Mutations at the interface between a nanobody and a bacterial nitroreductase

The starting design is a nanobody (VHH) that rests its three CDR loops against a largely helical patch of a nitroreductase from Pseudomonadota. All structures and outcomes described here are computed, and none has been measured in a laboratory.

Target sequence: MTTTNGRTADHPVDLTFLKRWSPRAFDTAPIPDQELMTLFEAARWAPSAYNSQPWRFLYAHRDTPGWSTFLGLLNPFNQLWVQHASVLVVVLSARRMIPPGKDAAIDSPSHSLDTGAAWGYLALQAARMDIHAHAMVGFDFEAARRELGVPEDFAIECIIAIGRHGDPSSLPEPLRAREVPSPRRPIAELCAEGGFADLGPGARI

Starting nanobody: QVQLVETGGGLVQPGGSLRLSCTASGFIPRRLLRTWYRQAPGKQRELVAVINYSSSFINYTDSVRGRFTISRDNTKNMVYLQMNSLKPEDTAVYYCNVPGNSSWGQGTQVTVSS

Here is the predicted structure of the unmutated complex.
């Protein structure tokens, strides 16, 4: 029986899957660029359709000229806690791909899925290094495209705040109470042998 | 880094009012919030109020909601905190700031006592 972070796995898994969570309290320690590159290294080994590798990572370290631009993309509430993160990453995905043996681009049906896999790899690697990564969609997508010069053939998927866990007492009161690893739905609600009707109760949204 | 200057503090009786002002030197990106914090003796600095550029997002800590009002004048680059129905618990040094700015001003003392 695997228990960590107040989480208990339904089936045996590597502890890293239970250790990874999305905290909002960060300490002020910088993340060295070499460690950030290690996170991007882990991400780049994610699988993708036709090995198209649609993911792109734009980043800013705290206390550099680009930081205020990245921080300012976030919705107001998120600015209040993310300001203490060490790195912000804007995650993009290429909407189109050129399949092997072809000379023209086609729309990729899986660009967002493939980029989500890269995000997952990044997050698990961070957890192994006692680094936390918190992905969010609470930001102004149009401002991100404009401010960072993102071309239309790239989707903006999320922004990731990266840092080491800090003291939750630094958070505003509503967020402090939420500074706990979240639970997961039971396995029976997530998977079934057969068709959709074979999923357990509560599988519907 | 942006330098902030807080003014408008003073001594007031319980139930009284004060209006704090925040001036800033240097550029503040419009997308960043403007904030008020306070620090009572022996306590950590705590968030009091926030406002965005258009004033479409405003929020307060629970202990001041309904009594304090944050506002801004974008033509003067000023941010204000109107404090009504003051209580002894509001006694603190008040600071304004911007997310990500590590340069704090001197603050302005607010003392609520009979």
């Amino acid at each position: 029986m695997t228990t960590t972070n107040g989480r208990t796995a339904d089936h045996p898994v590597d502890l890293t899957f239970l250790k990874r969570w999305s905290p909002r309290a960060f300490d002020t320690a910088p993340i060295p660029d070499q460690e950030l590159m290690t996170l991007f290294e882990a991400a780049r080994w994610a699988p993708s359709a036709y090995n198209s590798q649609p993911w792109r990572f734009l980043y800013a370290h705290r206390d550099t000229p680009g930081w205020s631009t990245f921080l300012g993309l976030l919705n107001p509430f998120n600015q209040l806690w993310v300001q203490h993160a060490s790195v912000l990453v804007v995650v993009l995905s290429a909407r189109r791909m050129i399949p092997p043996g072809k000379d023209a681009a086609i729309d990729s049906p899986s660009h967002s899925l493939d980029t989500g896999a890269a995000w997952g790899y990044l997050a698990l690697q961070a957890a192994r290094m006692d680094i936390h990564a918190h992905a969010m969609v609470g930001f102004d997508f149009e401002a991100a495209r404009r401010e960072l010069g993102v071309p239309e053939d790239f989707a903006i998927e999320c922004i990731i705040a990266i840092g080491r866990h800090g003291d939750p007492s630094s958070l505003p009161e509503p967020l402090r109470a939420r500074e706990v690893p979240s639970p997961r739905r039971p396995i029976a609600e997530l998977c079934a042998e057969g068709g959709f009707a074979d999923l357990g109760p509560g599988a519907r949204i | 880094q942006v330098q902030l200057v807080e003014t408008g503090g003073g001594l007031v009786q319980p139930g009284g009012s004060l209006r704090l002002s925040c001036t800033a030197s240097g550029f503040i990106p419009r997308r960043l919030l403007r904030t008020w914090y306070r620090q009572a003796p022996g306590k950590q600095r705590e968030l009091v109020a926030v406002i965005n550029y258009s004033s479409s997002f405003i929020n307060y800590t629970d202990s001041v909601r309904g009594r304090f009002t944050i506002s801004r004048d974008n033509t003067k680059n000023m941010v204000y905190l109107q404090m009504n129905s003051l209580k002894p618990e509001d006694t603190a040094v008040y600071y304004c700031n911007v997310p990500g700015n590590s340069s704090w001003g001197q603050g302005t003392q607010v003392t609520v006592s009979s």

Residues are numbered sequentially along each chain, not by an antibody scheme. In CDR1, Arg31 hydrogen-bonds to the backbone of target Gly72, lies against target Ala143 and forms a salt bridge with target Asp140, although the like charge of target Arg146 is nearby. Binder Leu32 meets target Leu71, and binder Leu33 covers target Pro76, Gln79 and Leu80. The backbones of Arg31 and Leu33 both hydrogen-bond to that glutamine.

In CDR2, Phe57 rests on target Pro76, while Val50 joins framework Leu47 at target Leu80. In CDR3, Pro99 contacts target Gln79 and Gln83, and the backbone of Gly100 hydrogen-bonds to the latter. Each round mutates the current lead, meaning the best design so far.

1. P29S+R31K+G100S alters a proline that grazes target Ser68, the arginine paired with target Asp140 and the glycine bonded to target Gln83. Predicted binding is reduced, and the starting design remains the current lead. Lys31 forms salt bridges with target Asp140 and Glu147, Ser100 meets target Ser68, and binder Ser102 bonds to target Asp63. The hydrogen bonds to target Gly72 and Gln83 disappear, however, which may outweigh these gains.

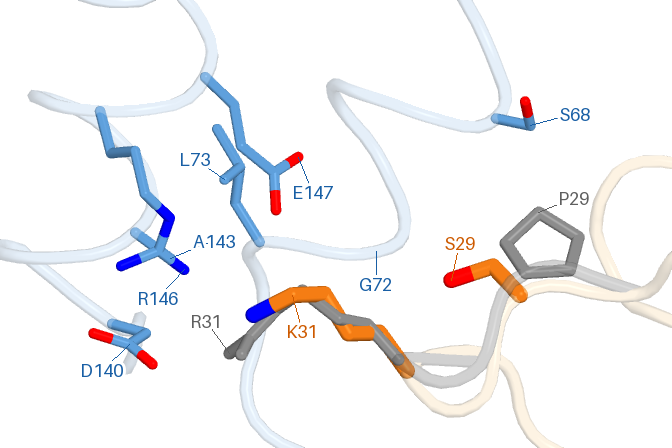
R31K and P29S near target Ser68, Gly72, Asp140 and Glu147, with old side chains gray, new ones orange and target residues blue. Throughout, dashed lines are the polar contacts of just the one model drawn; only those that persist from model to model count as bonds in the text.

2. N52D+F57Y+P99V changes an asparagine with no stable contact, the ring on target Pro76 and the proline against target Gln79 and Gln83. The variant comes out ahead in the prediction and becomes the current lead, carrying all three mutations forward. Asp52 only brushes target Pro76, Tyr57 stays on it, and Val99 adds target Leu71 to the proline's contacts. Extra hydrophobic packing by the branched valine is a plausible cause, though this round does not isolate it.

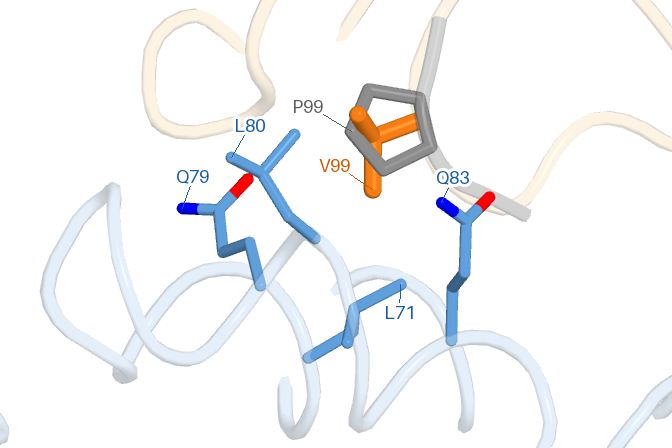
P99V among target Leu71, Gln79, Leu80 and Gln83.

3. L33F+V50W enlarges the leucine covering target Pro76, Gln79 and Leu80, and a valine that now only skims target Leu80. The pair is predicted to weaken binding greatly. Trp50 settles against target Leu80, while Phe33 loses that contact and keeps the others. Two aromatic rings may be too bulky to share this part of the helix.

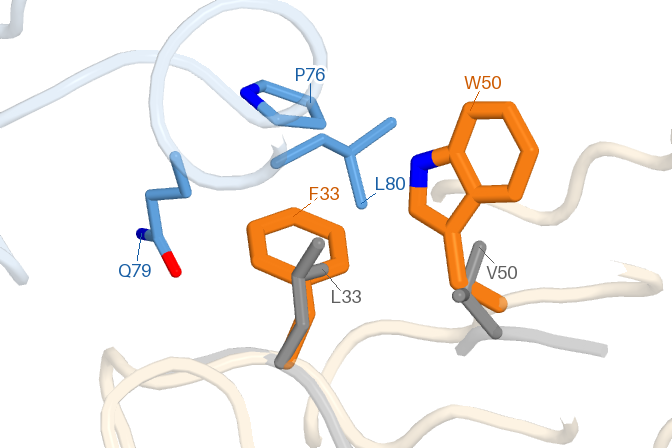
L33F and V50W beside target Pro76, Gln79 and Leu80.

4. R31Y+L32M+V99G replaces the arginine at target Gly72 and Asp140, the leucine on target Ser68 and Leu71, and the valine spanning target Leu71, Gln79 and Gln83. Predicted binding is sharply reduced. The nanobody has no reliable placement, so new contacts cannot be assigned. Glycine removes the valine's packing surface and probably loosens CDR3, but the CDR1 mutations may also contribute.

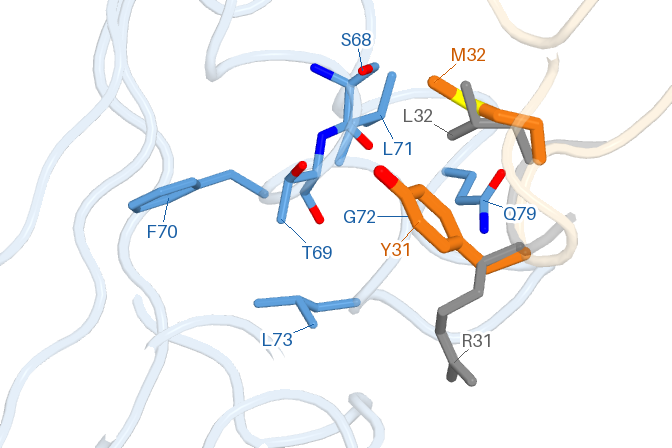
R31Y and L32M, superimposed on the earlier design's pose, near target Ser68, Leu71 and Gly72.

5. In L33M+Y57E+G100F, two residues that touch target Pro76 change along with the glycine bonded to target Gln83. This combination falls far behind in the prediction, and its position on the target is uncertain. Glutamate would bring a charge to a nonpolar proline ring, and phenylalanine may crowd a site that previously held no side chain.

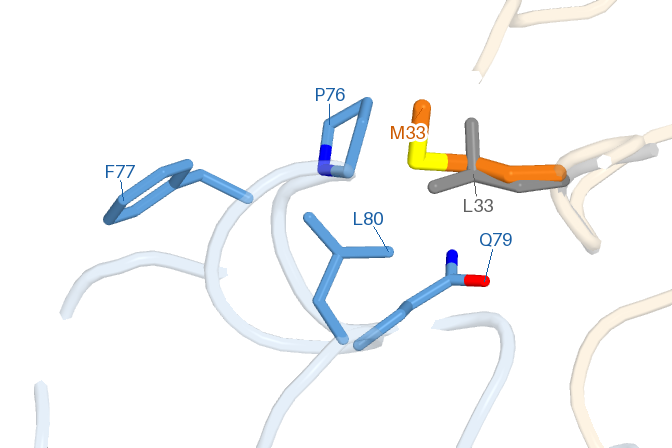
L33M with target Pro76, Phe77, Gln79 and Leu80.

6. R31F+L33D+V50L exchanges the partner of target Asp140, the leucine over target Pro76 and Leu80, and the valine at the edge of that patch. The mutations are predicted to destabilize the complex severely. No dependable arrangement emerges. Burying aspartate against hydrophobic residues is a likely cost, since it would shed water without gaining a countercharge.

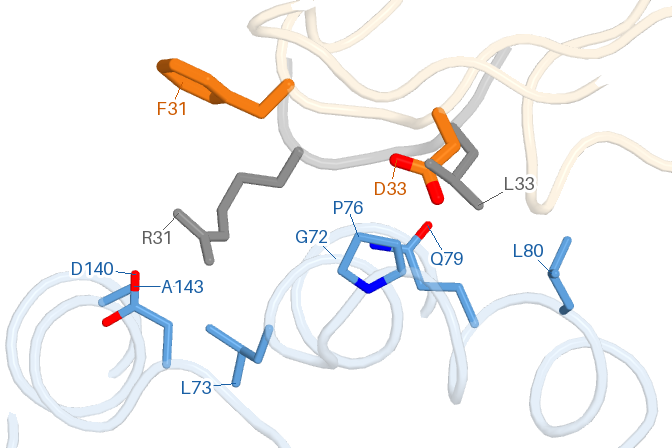
R31F and L33D, overlaid on the earlier design's pose, with target Gly72, Pro76, Leu80 and Asp140.

7. Y57F+G100S removes the hydroxyl from the ring on target Pro76 and adds a small side chain to the glycine at target Gln83. Predicted binding is essentially unchanged, so the current lead stays. Phe57 contacts target Pro76, Phe77 and Leu80. Ser100 trades the Gln83 bond for contact with target Ser68, and binder Ser102 bonds to target Asp63. Gains and losses may cancel, and the tyrosine hydroxyl appears dispensable.

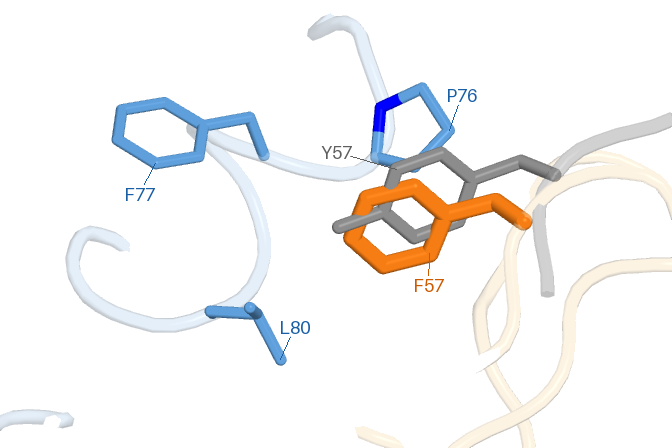
Y57F beside target Pro76, Phe77 and Leu80.

8. R31K+S55G+V99P affects the arginine bonded to target Gly72, a CDR2 serine without a steady partner and the valine that reaches target Leu71. Predicted binding drops steeply, and the nanobody cannot be placed with confidence. Earlier structures suggest that lysine forfeits the Gly72 bond and proline the Leu71 contact. Both residues were present in the first round's variant, which kept a defined pose, so this explanation is incomplete.

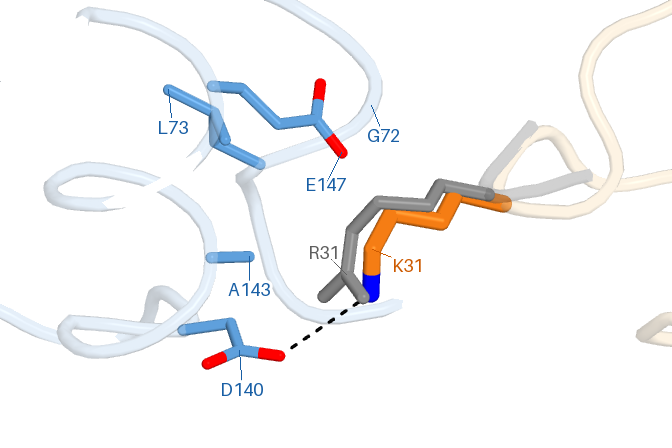
R31K near target Gly72, Asp140 and Glu147.

9. S55G+N101S changes one residue in CDR2 and one in CDR3, neither in lasting contact with the target. The variant comes out about level in the prediction and is not carried forward. The new residues also stay clear of the target, which suggests that S55G was not the main liability in the previous round.

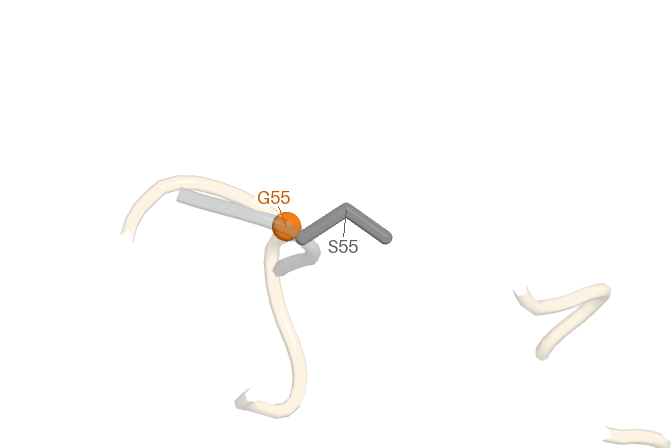
S55G, with no target residue near enough to be drawn.

10. P29V+R31M+L33F revises CDR1 where it grazes target Ser68, pairs with target Asp140 and covers target Pro76 and Leu80. Binding is predicted to be much weaker, with no well-defined pose. Methionine cannot reproduce the arginine's polar bonds, and phenylalanine at position 33 again accompanies a large loss, perhaps because its rigid ring fits poorly.

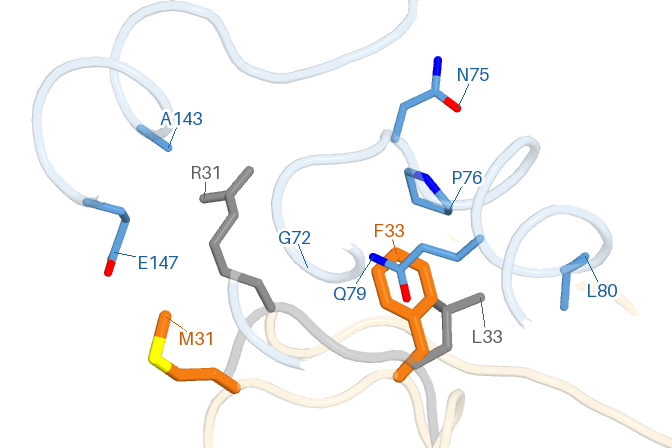
R31M and L33F, laid over the earlier design's pose, near target Gly72, Pro76, Gln79 and Leu80.

11. Y57I+V99K+G100H replaces the ring on target Pro76 and both CDR3 residues that meet target Gln83. The predicted complex is strongly destabilized, and its geometry is too uncertain to read. Lysine would put a charge near target Leu71, while histidine may disturb the backbone that bonds to target Gln83.

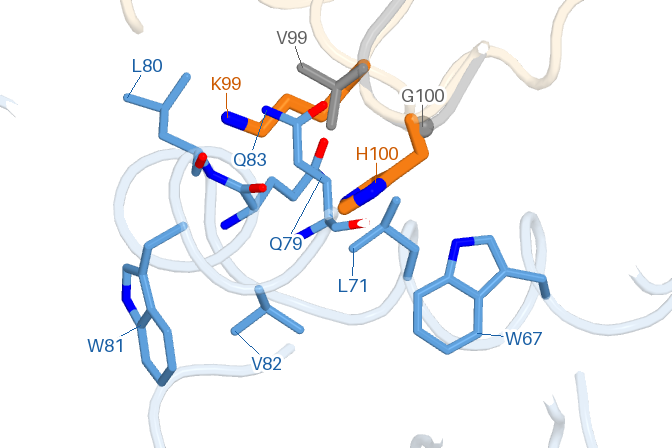
V99K and G100H, superimposed on the earlier design's pose, among target Leu71, Gln79 and Gln83.

12. R31D+L33M reverses the charge facing target Asp140 and puts a flexible chain in place of the leucine on target Pro76, Gln79 and Leu80. The variant comes out far behind in the prediction. Met33 preserves the leucine's contacts, whereas Asp31 loses both the salt bridge and the hydrogen bond to target Gly72. Aspartate is thus the likelier cause, particularly with the acidic target residues Asp140 and Glu147 in the vicinity.

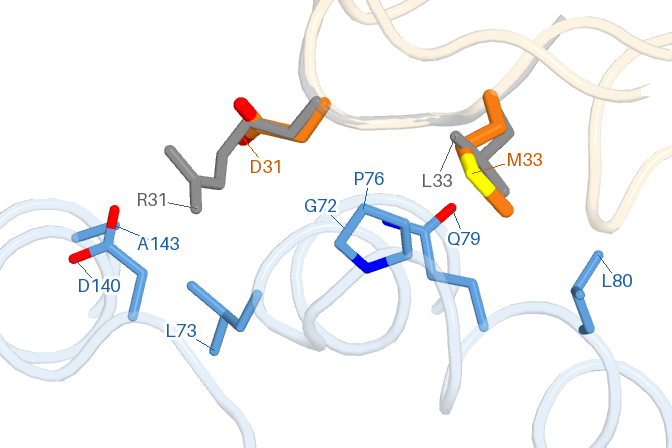
R31D and L33M with target Gly72, Pro76, Leu80 and Asp140.

13. L32V+Y57L+G100I shortens the leucine on target Ser68 and Leu71, removes the ring on target Pro76 and enlarges the glycine at target Gln83. A large reduction in predicted binding follows, without a trustworthy pose. All three replacements are hydrophobic, which suggests that shape matters too: valine may fall short of the helix, and isoleucine may constrain CDR3.

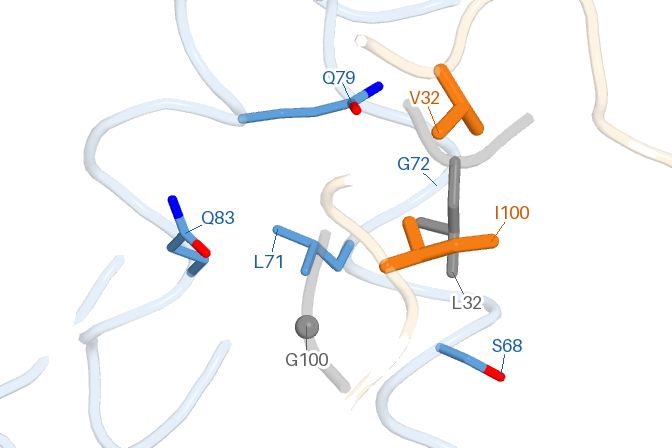
G100I and L32V near target Ser68, Leu71 and Gln83.

14. R31F+L32M+V99T changes the arginine at target Gly72 and Asp140 together with both side chains on target Leu71. These mutations are predicted to weaken binding markedly, and no settled placement is found. Threonine has roughly valine's shape but brings a hydroxyl to a nonpolar contact, possibly compounding the loss of the arginine's bonds.

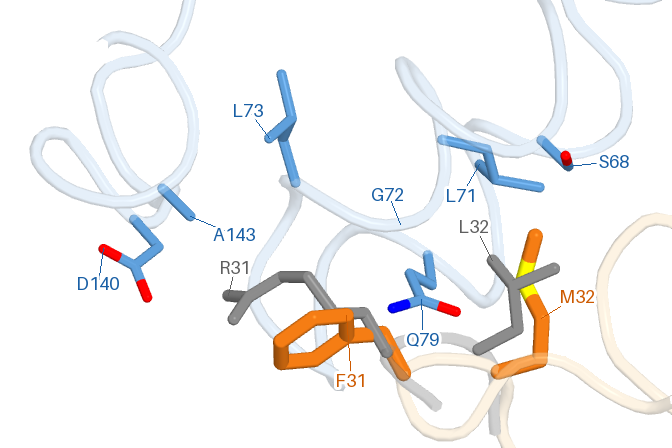
R31F and L32M beside target Leu71, Gly72 and Asp140.

15. V99P+G100S is confined to CDR3, where the valine touches target Leu71, Gln79 and Gln83 and the glycine bonds to the last of these. Predicted binding is reduced. Pro99 retains only target Gln83, and Ser100 gives up the backbone bond while touching target Ser68. Because G100S was tolerated alongside Y57F, the lost valine packing is the more probable cause.

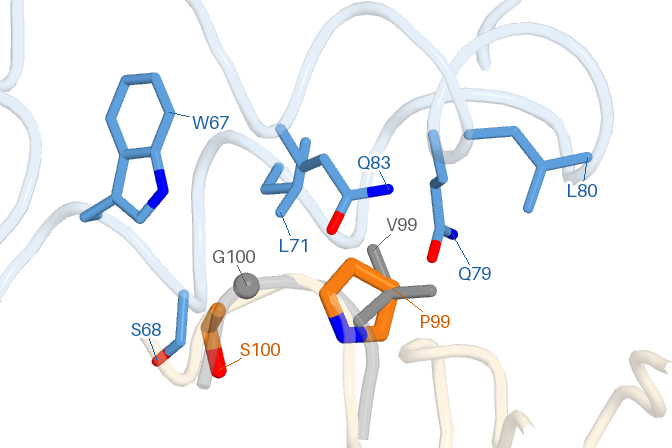
V99P and G100S among target Ser68, Leu71, Gln79 and Gln83.

16. R31Y+V99L substitutes for the arginine bonded to target Gly72 and Asp140 and lengthens the valine on target Leu71. The prediction puts this variant far behind the current lead. Tyr31 hydrogen-bonds to target Arg146 but lacks the arginine's side-chain bonds, and Leu99 exchanges target Leu71 for Leu80. Leucine branches farther from the backbone than valine and may fit less well, though either mutation could be responsible.

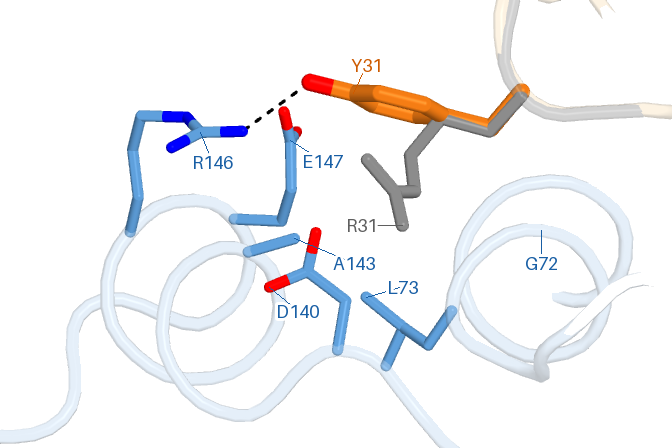
R31Y near target Gly72, Asp140 and Arg146.

17. P29N+R31N+D52N places asparagine at the light contacts with target Ser68 and Pro76 and at the salt bridge with target Asp140. Predicted binding stays about the same, and the current lead is retained. Asn29 gains a hydrogen bond to the backbone of target Ser68. Asn31 still rests on target Gly72 without the arginine's side-chain bonds, and Asn52 has no steady partner. The new bond may offset these losses, and arginine is evidently replaceable in this setting.

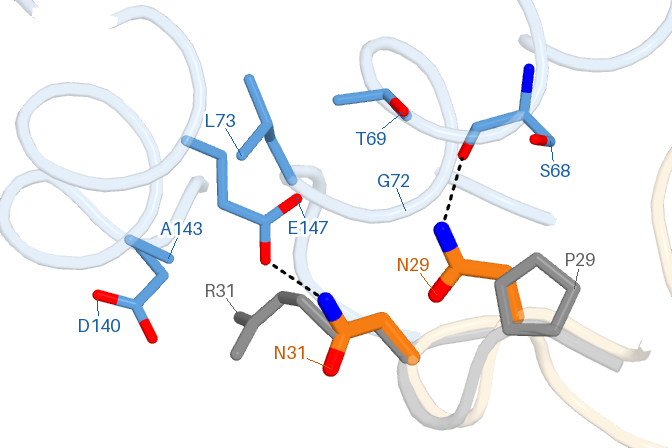
R31N and P29N with target Ser68, Gly72 and Asp140.

18. P29N+V99I replaces the proline grazing target Ser68 and adds a carbon to the valine on target Leu71, Gln79 and Gln83. Predicted binding is improved, and the variant becomes the current lead. Asn29 again bonds to the backbone of target Ser68, this time with binder Arg31 in place. Ile99 keeps the valine's partners and its branching at the beta carbon, and may fill the site more fully. The two contributions cannot be separated.

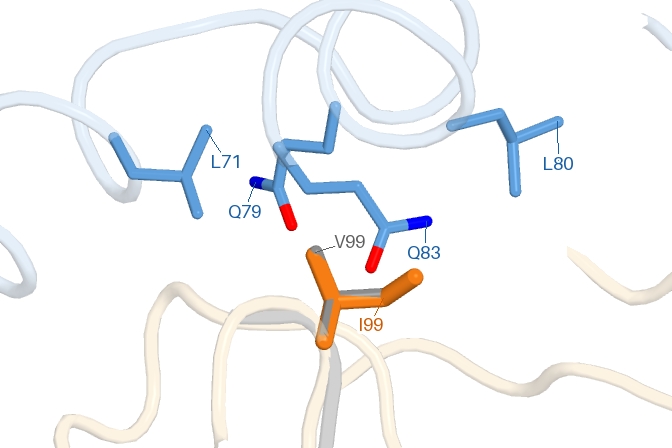
V99I among target Leu71, Gln79, Leu80 and Gln83.

The best design overall is the starting nanobody with P29N+N52D+F57Y+P99I. It comes out far ahead of the start in the prediction, although confidence in its modelled interface is only moderate.

Final nanobody: QVQLVETGGGLVQPGGSLRLSCTASGFINRRLLRTWYRQAPGKQRELVAVIDYSSSYINYTDSVRGRFTISRDNTKNMVYLQMNSLKPEDTAVYYCNVIGNSSWGQGTQVTVSS

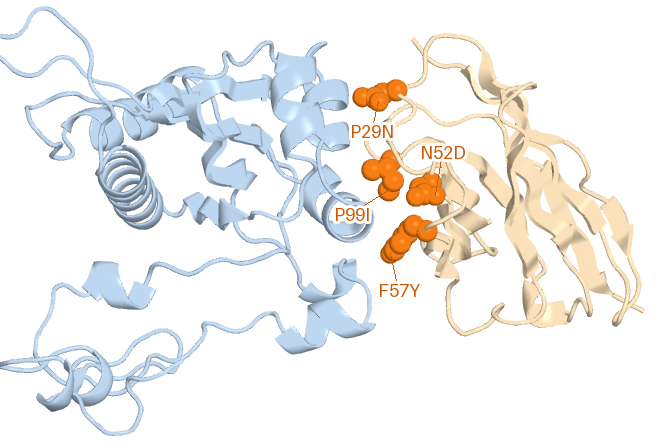
The final complex, with the target pale blue, the binder pale orange and side chains that differ from the start as orange spheres.

On this target, the predictions favor closely fitted hydrophobic side chains flanked by hydrogen bonds. Binder Leu32 and a beta-branched aliphatic residue at position 99, isoleucine or valine, share target Leu71. Binder Leu33 covers target Pro76 and Leu80, and tyrosine or phenylalanine at position 57 adds a ring against that proline. The binder's backbone bonds to target Gln79 from positions 31 and 33, and to target Gln83 from Gly100.

Among polar side chains, the predictions favor binder Asn29 and Arg31, which bond to the target backbone at Ser68 and Gly72. The salt bridge with target Asp140 seems less essential, as it is absent from the final model. Binder positions 55 and 101 appear to matter little.

The changes to avoid are those that accompany large predicted losses: acidic or hydrophobic residues at binder position 31, replacement of Leu32 or Leu33, larger residues at 50, loss of the ring at 57 and bulky residues at 100. At 99, glycine, proline, leucine and polar residues all appear in variants that trail the valine design. Since every round combines mutations, these preferences are inferred from recurring patterns and remain uncertain for any single substitution.